Interviewer: The target is a STAS domain-containing protein from Streptomyces.

Its sequence is: MPDSVSRPTCIVEQYTSEGSWVVVVRGDLDMDTVPALREAMERAASALPVLILDVSEVSFADSTALNLLLRIHQTTTLRIAAAPAQMLRMLEVTGTDQVLNLYPSTEQACAATTR

The starting nanobody is: QVQLQESGGGLVQAGGSLRLSCAASGTIISIHGTGWYRQAPGKERELVASIFRGGFTFYADSVKGRFTISRDNAKNTVYLQMNSLKPEDTAVYYCAVNKRPRGTYGPPEKYWGQGTQVTVSS

Predicted structure:
Amino acid sequence: MPDSVSRPTCIVEQYTSEGSWVVVVRGDLDMDTVPALREAMERAASALPVLILDVSEVSFADSTALNLLLRIHQTTTLRIAAAPAQMLRMLEVTGTDQVLNLYPSTEQACAATTR
Amino acid sequence: QVQLQESGGGLVQAGGSLRLSCAASGTIISIHGTGWYRQAPGKERELVASIFRGGFTFYADSVKGRFTISRDNAKNTVYLQMNSLKPEDTAVYYCAVNKRPRGTYGPPEKYWGQGTQVTVSS
Repeated sequence: MPDSVSRPTCIVEQYTSEGSWVVVVRGDLDMDTVPALREAMERAASALPVLILDVSEVSFADSTALNLLLRIHQTTTLRIAAAPAQMLRMLEVTGTDQVLNLYPSTEQACAATTR
Repeated sequence: QVQLQESGGGLVQAGGSLRLSCAASGTIISIHGTGWYRQAPGKERELVASIFRGGFTFYADSVKGRFTISRDNAKNTVYLQMNSLKPEDTAVYYCAVNKRPRGTYGPPEKYWGQGTQVTVSS
């Protein structure tokens, strides 16, 4: 029986940096972990104009996760930072790498904000 | 060099249907998350639907279940089938493609069509 009052989360850390809200995630991005991530990203998008998602420790992302990223992309400036090679391949296979804003590191994603 | 031409807009009664077409020339239509956007008077342009490689699609919540995006690669054309239209769907509809040079970062470059008006009367 799943724990109906305890939802899995992929969020490790959240903080602000120079007008950007940074959400750091780890592990699996799927229909079990996406609800908590969605809430955090929607909160961040309503609070600051730039949202950075650090995906450096993501091990798996499915179509539920990709749909969330595309949805948030429409509502704020979303920057995907530090995608591991296998996540980059999944984005390339779907073609979502041609839509999402990709950065090699969280530091570079933050620096794009300061021009 | 991407040129996009929308067609299929018009005036329709609420509950009716329209099919929009986006014909692309001078590019590979299938590679950049081709999408339909709409802009109602006084509002910002919003994404309605996108089609990606391998049949992966995205829909805004406001149109899910009523609109269907599809692609005909032989005609270099993306379609938006709009059913059960509501007055709230009234807008100029644009198609767009994204393009980023391979191996680059940051936001992709976006190319827009000229738009087609859809008006849904109550």

Designer: All structures and binding effects here are model predictions, so experiments might show something different.

Interviewer: Numbering each chain sequentially, the binder's R102 sits in CDR3 and only grazes target E92. Does R102F make this a better binder?

Designer: No, it is predicted to be worse, so the starting nanobody remains the working design. The phenylalanine finds no lasting contact with the target. It may simply replace a well-solvated charge with an exposed greasy ring.

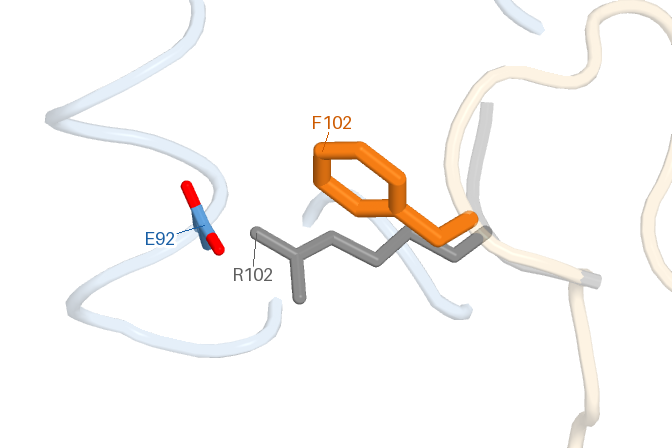
R102F is shown near target E92, with the old side chain gray, the new one orange and target residues blue. Here and below, any dashes link polar atoms that lie close in one sampled model; the description keeps to bonds found in a majority of the models.

Interviewer: Binder F58 in CDR2 rests on target L70 and R71, and binder N98 in CDR3 on target V99. Could you check whether F58Y with N98T gives the target a stronger partner?

Designer: A weaker one is predicted, so the pair is dropped. Binder Y58 keeps target L70 but loses R71, while binder T98 still meets target V99. Binder R53 also leaves target V93 and T94 for a salt bridge with D97. This mutant alone cannot assign blame to either mutation.

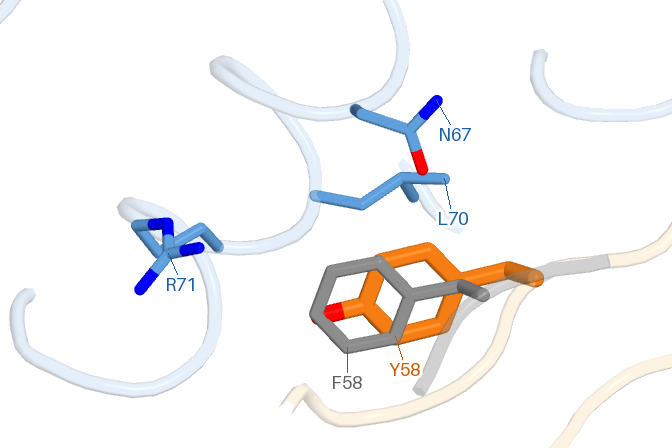
F58Y is shown with target N67, L70 and R71.

Interviewer: The binder's R100, in CDR3, hydrogen-bonds to the backbone of target D97 and L100. Could you help me understand how R100G affects recognition when paired with F58A, at the contact with target L70 and R71?

Designer: Predicted recognition suffers greatly, and neither is kept. No reliable bound arrangement emerges. Removing an aromatic ring and a hydrogen-bonding side chain together plausibly takes support from both loops.

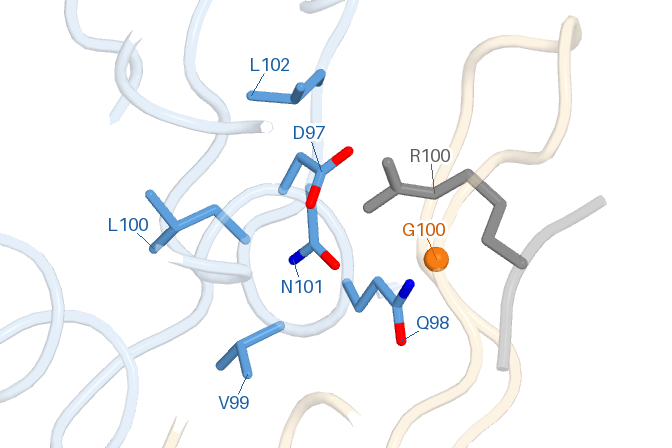
R100G is shown beside the target stretch from D97 to L102.

Interviewer: Binder F52 in CDR2 lies against target L70, G95, T96 and V99. Is the F52L mutant a poorer binder than the working design?

Designer: No, it is computed to be equivalent, and F52 stays. Leucine reaches only target G95 and T96, while binder R53 trades packing for a salt bridge with target D97. A smaller hydrophobic residue seems tolerable, perhaps because that rearrangement compensates.

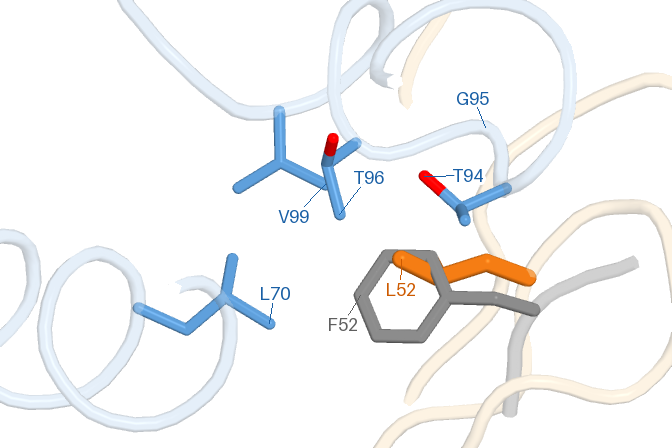
F52L is shown among target L70, G95, T96 and V99.

Interviewer: Binder G33 in CDR1 brushes target V99, which binder F52 and N98 also touch. Would the mutant combining G33A, F52Y and N98T be a stronger or a weaker candidate?

Designer: Stronger, the predictions suggest, and it becomes the working design. Tyrosine keeps the old ring's contacts, threonine stays on target V99, and alanine lightly touches target Q98 and V99. The backbone of binder I31 now hydrogen-bonds to target Q98, and binder R53 pairs with target D97, though some CDR2 packing is lost. Since the mutations arrive together, the credit belongs to the set.

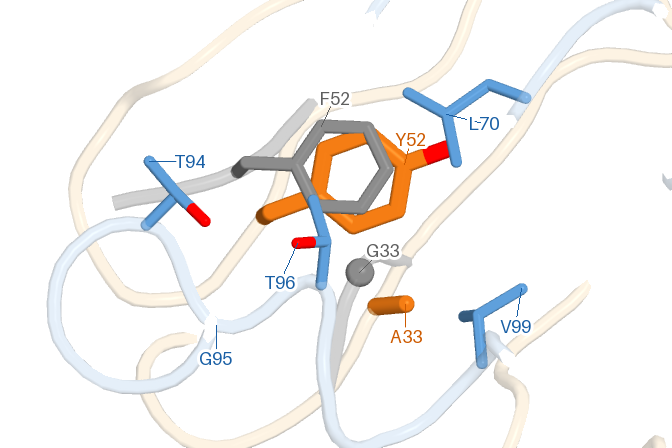
F52Y and G33A are shown with target L70, G95, T96 and V99.

Interviewer: Binder R100 now leans on target Q98 and hydrogen-bonds to the target backbone at Q98 and V99. Say whether R100N hurts or helps binding.

Designer: Neither, by prediction, so arginine stays. Asparagine makes a backbone hydrogen bond with target Q98, which suggests that arginine's length and charge are dispensable in this design.

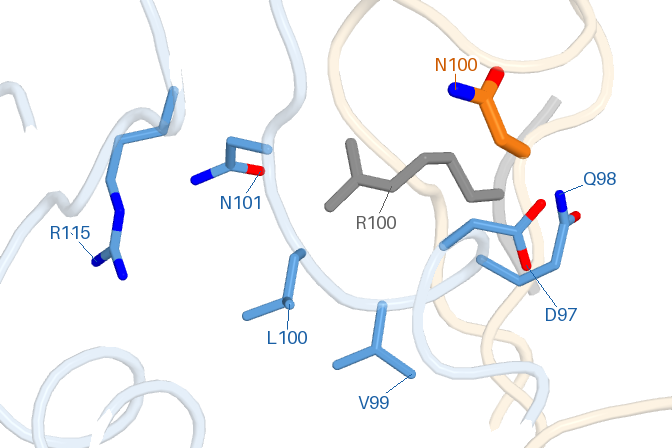
R100N is shown near target D97 through N101 and R115.

Interviewer: Binder Y52 covers target L70, G95, T96 and V99, and binder F58 meets target L70 and R71. Does Y52F with F58Y make a better binder?

Designer: No, modelled binding is no different, and the working design stands. Both rings keep their partners, and binder Y58 adds target N67. This mutant differs from the weaker F58Y and N98T mutant only by G33A, so that alanine appears useful, perhaps by steadying CDR1.

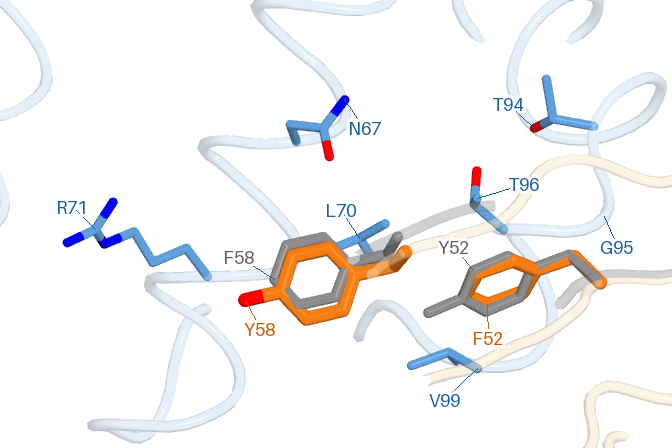
Y52F and F58Y are shown with target N67, L70, R71, G95, T96 and V99.

Interviewer: Binder G54 in CDR2 shares a backbone hydrogen bond with target T94, near the patch under binder Y52, and binder Y105 in CDR3 touches target Y103. Could you check whether Y52W, G54D and Y105F together give a stronger partner?

Designer: They give a far weaker one in the prediction and are discarded. The mutant has no dependable placement on the target. Tryptophan may be too bulky, or aspartate may disturb a close backbone approach, but these causes cannot be separated.

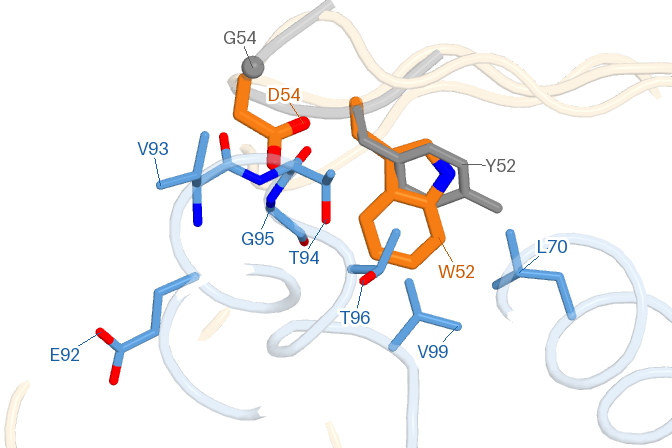
Y52W and G54D are laid onto the earlier design's pose, near target L70, E92 through T96, and V99.

Interviewer: Binder F56 in CDR2 nestles against target L66, L70 and T94, while binder R100 holds the target backbone at Q98 and V99. I wonder how F56V with R100Q affects recognition.

Designer: Recognition is predicted to suffer severely, so both are dropped. The complex is too uncertain to read contacts from. Since asparagine is tolerated at binder position 100, I suspect valine is too short to cover the target's leucines, although F56V is not tested alone.

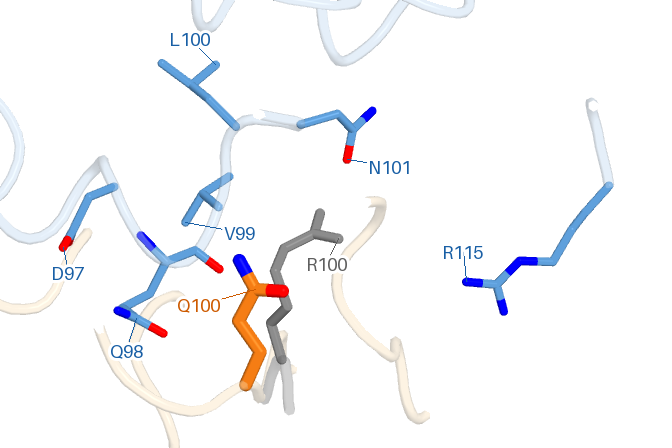
R100Q is shown with target D97 through N101 and R115.

Interviewer: Take Y52F, G54A and R100P, where the binder's old residues touch the target's L70 patch, T94 and Q98 respectively. Is this mutant a poorer binder?

Designer: Yes, far poorer by prediction, and it is set aside. No convincing complex forms. Phenylalanine is workable at binder position 52 in other mutants, so suspicion falls on the remaining mutations. Both restrict the backbone, and proline also removes its hydrogen-bond donor.

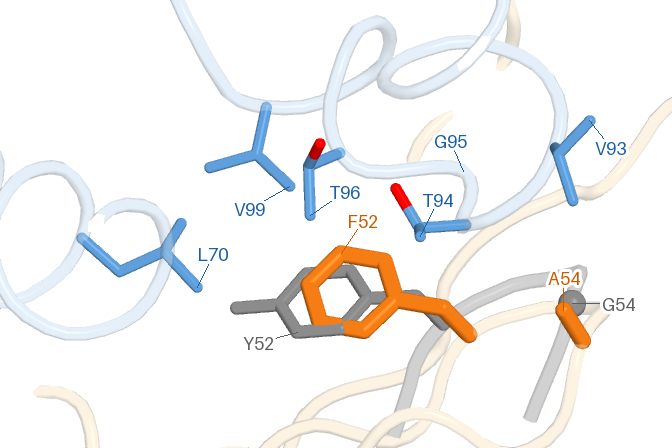
Y52F and G54A are shown near target L70, V93 through T96, and V99.

Interviewer: Binder R53 in CDR2 forms a salt bridge with target D97, touches G95 and hydrogen-bonds to the E92 backbone. Binder Y105 rests on target Y103. Would R53F with Y105F be a stronger or a weaker candidate?

Designer: Much weaker, it seems from the modelling, so neither carries forward. Binder F53 lies on target V93 and G95, and binder F105 on target L102, Y103 and P104. That packing probably cannot replace arginine's charge pairing and hydrogen bonding, though Y105F may contribute to the loss.

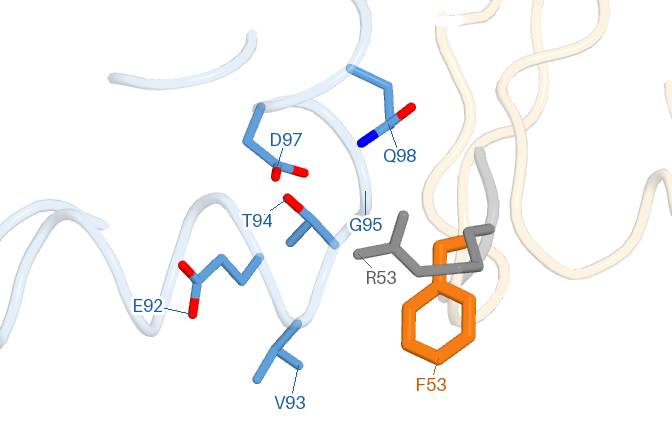
R53F is shown with target E92 through G95, D97 and Q98.

Interviewer: Binder H32 in CDR1 skims target Q98, which binder R100 also contacts, and binder Y52 covers target L70 and V99. Say whether H32Y, Y52K and R100G together hurt or help.

Designer: They hurt predicted binding badly and are rejected. No trustworthy binding geometry remains. A charged lysine on a largely nonpolar patch is one plausible cause, and a CDR3 loosened by glycine is another.

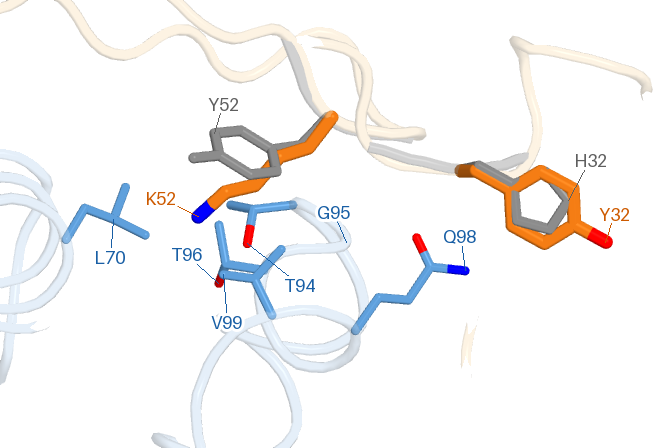
Y52K and H32Y are laid onto the earlier design's pose, beside target L70, T94 through T96, Q98 and V99.

Interviewer: Binder G54 bonds to the backbone of target T94, and binder F58 sits on target L70 and R71. Does G54H with F58Y make a better binder?

Designer: No, a worse one is expected, leaving the working design unchanged. Tyrosine keeps the same partners. Histidine touches target V93, but the T94 bond disappears, as does binder F56's contact with that threonine. Those losses may outweigh new CDR3 contacts with target V99 and L102.

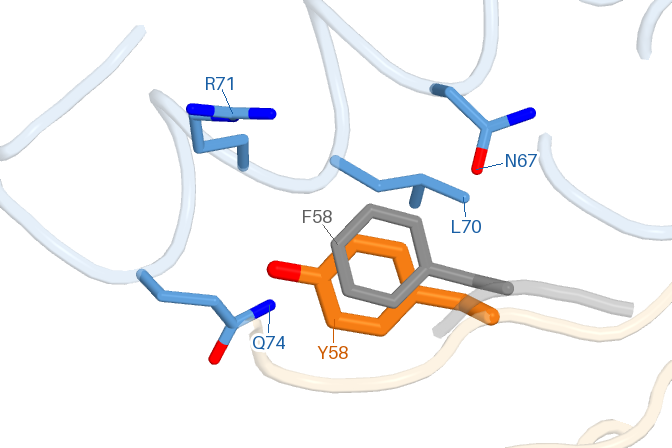
F58Y is shown beside target N67, L70, R71 and Q74.

Interviewer: Binder T98 rests against target V99. Could you check whether T98K gives the target a stronger partner?

Designer: The prediction is a weaker one, so threonine stays. Lysine still touches target V99, and the contacts do not explain the decline. A long, charged side chain may be harder to accommodate there than threonine or asparagine.

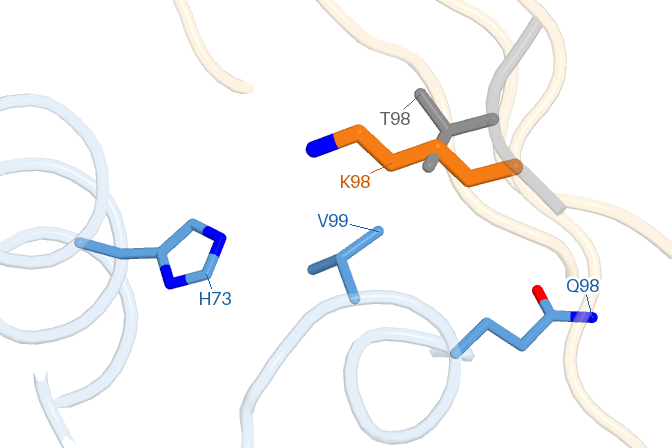
T98K is shown with target H73, Q98 and V99.

Interviewer: Binder F58 still lies on target L70 and R71. Could you help me understand the effect of F58Y alone on recognition?

Designer: Predicted recognition improves, and this becomes the working design. Tyrosine touches the same residues, so the contacts offer no clear reason. The comparison is useful, though: with G54H added this design is worse, and with Y52F added its gain vanishes. That favors glycine at binder position 54 and tyrosine at 52.

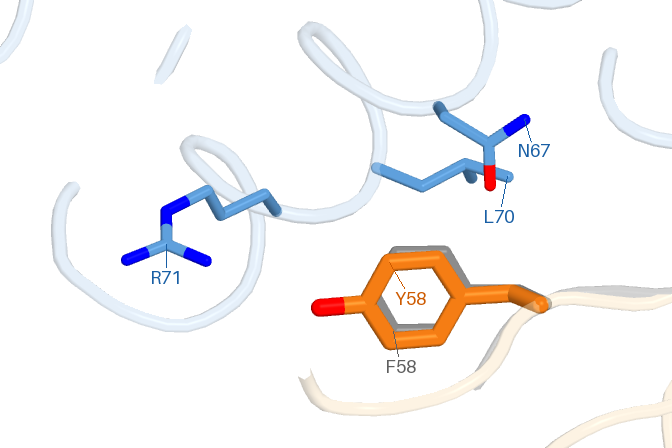
F58Y is shown against target N67, L70 and R71.

Interviewer: Binder K99 and T104, both in CDR3, have no stable contact with the target. Is the mutant with K99R and T104I a poorer binder?

Designer: No, it is predicted to be far better, and it becomes the working design. Isoleucine settles against target D97 and L102, while arginine only grazes target Q98. The added hydrophobic packing is an appealing explanation, but neither mutation is tested separately.

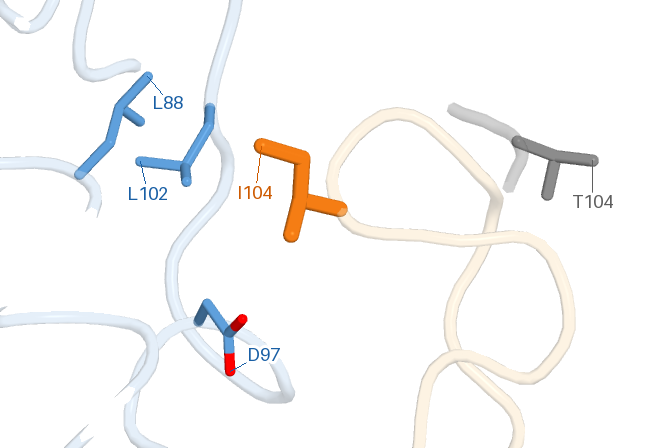
T104I is shown with target L88, D97 and L102, with the old binder laid onto the new pose.

Interviewer: Binder A33 now makes a backbone hydrogen bond to target Q98, and binder T57 in CDR2 just reaches target N67. Would A33P with T57V be a stronger or a weaker candidate?

Designer: Neither; it is modelled as equivalent and is not adopted. Proline presses on target Q98 and V99, and valine remains marginal. Binder R53 and F56 gain packing, but binder I31 loses its bond to target Q98 and binder R53 its salt bridge. Gains and losses may cancel.

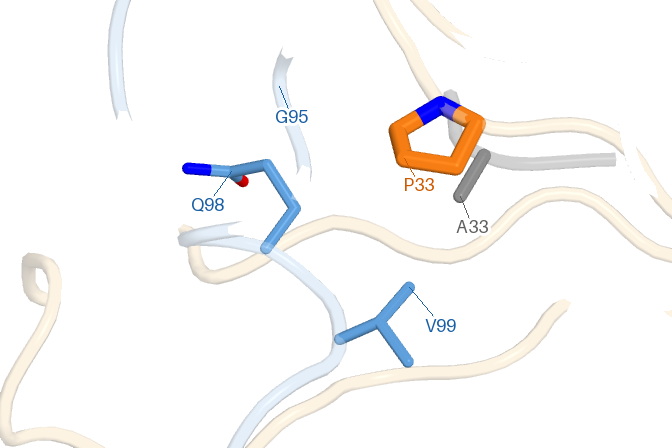
A33P is shown near target G95, Q98 and V99.

Interviewer: Which design is best overall?

Designer: The one carrying G33A, F52Y, F58Y, N98T, K99R and T104I. It is predicted to bind far better than the starting nanobody, with a confidently modelled interface.

Its sequence is: QVQLQESGGGLVQAGGSLRLSCAASGTIISIHATGWYRQAPGKERELVASIYRGGFTYYADSVKGRFTISRDNAKNTVYLQMNSLKPEDTAVYYCAVTRRPRGIYGPPEKYWGQGTQVTVSS

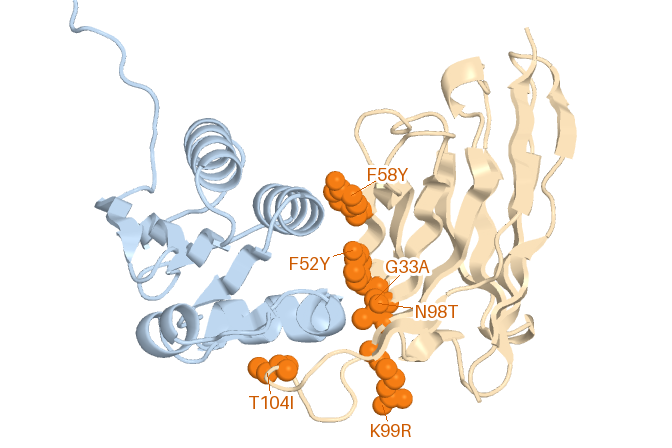
The whole final complex is shown with the target pale blue, the binder pale orange and side chains that differ from the start as orange spheres.

Interviewer: What does this target want from a binder?

Designer: The predictions favor an aromatic CDR2, with binder Y52, F56 and Y58 gathered around target L70, although leucine is tolerated at 52 in the starting design. Alongside them, they favor binder R53 to pair with target D97 and binder G54 to meet the backbone of target T94. In the framework, binder L47 touches target Q74 and binder D61 pairs with target R71, though neither is varied.

Near target Q98 and V99, compact residues such as binder A33 and T98 fare well. Binder position 100 accepts arginine or asparagine, both polar. Binder I104, which arrives with R99, joins binder Y105 in placing hydrophobic surface against the target strand around L102.

The predictions argue against lysine at binder position 98, phenylalanine at 102 and histidine at 54. With less certainty, because the mutations come in groups, they also discourage other replacements of binder G54, losing the arginine at 53, shrinking the rings at 56 or 58, lysine or tryptophan at 52, and glycine or proline at 100.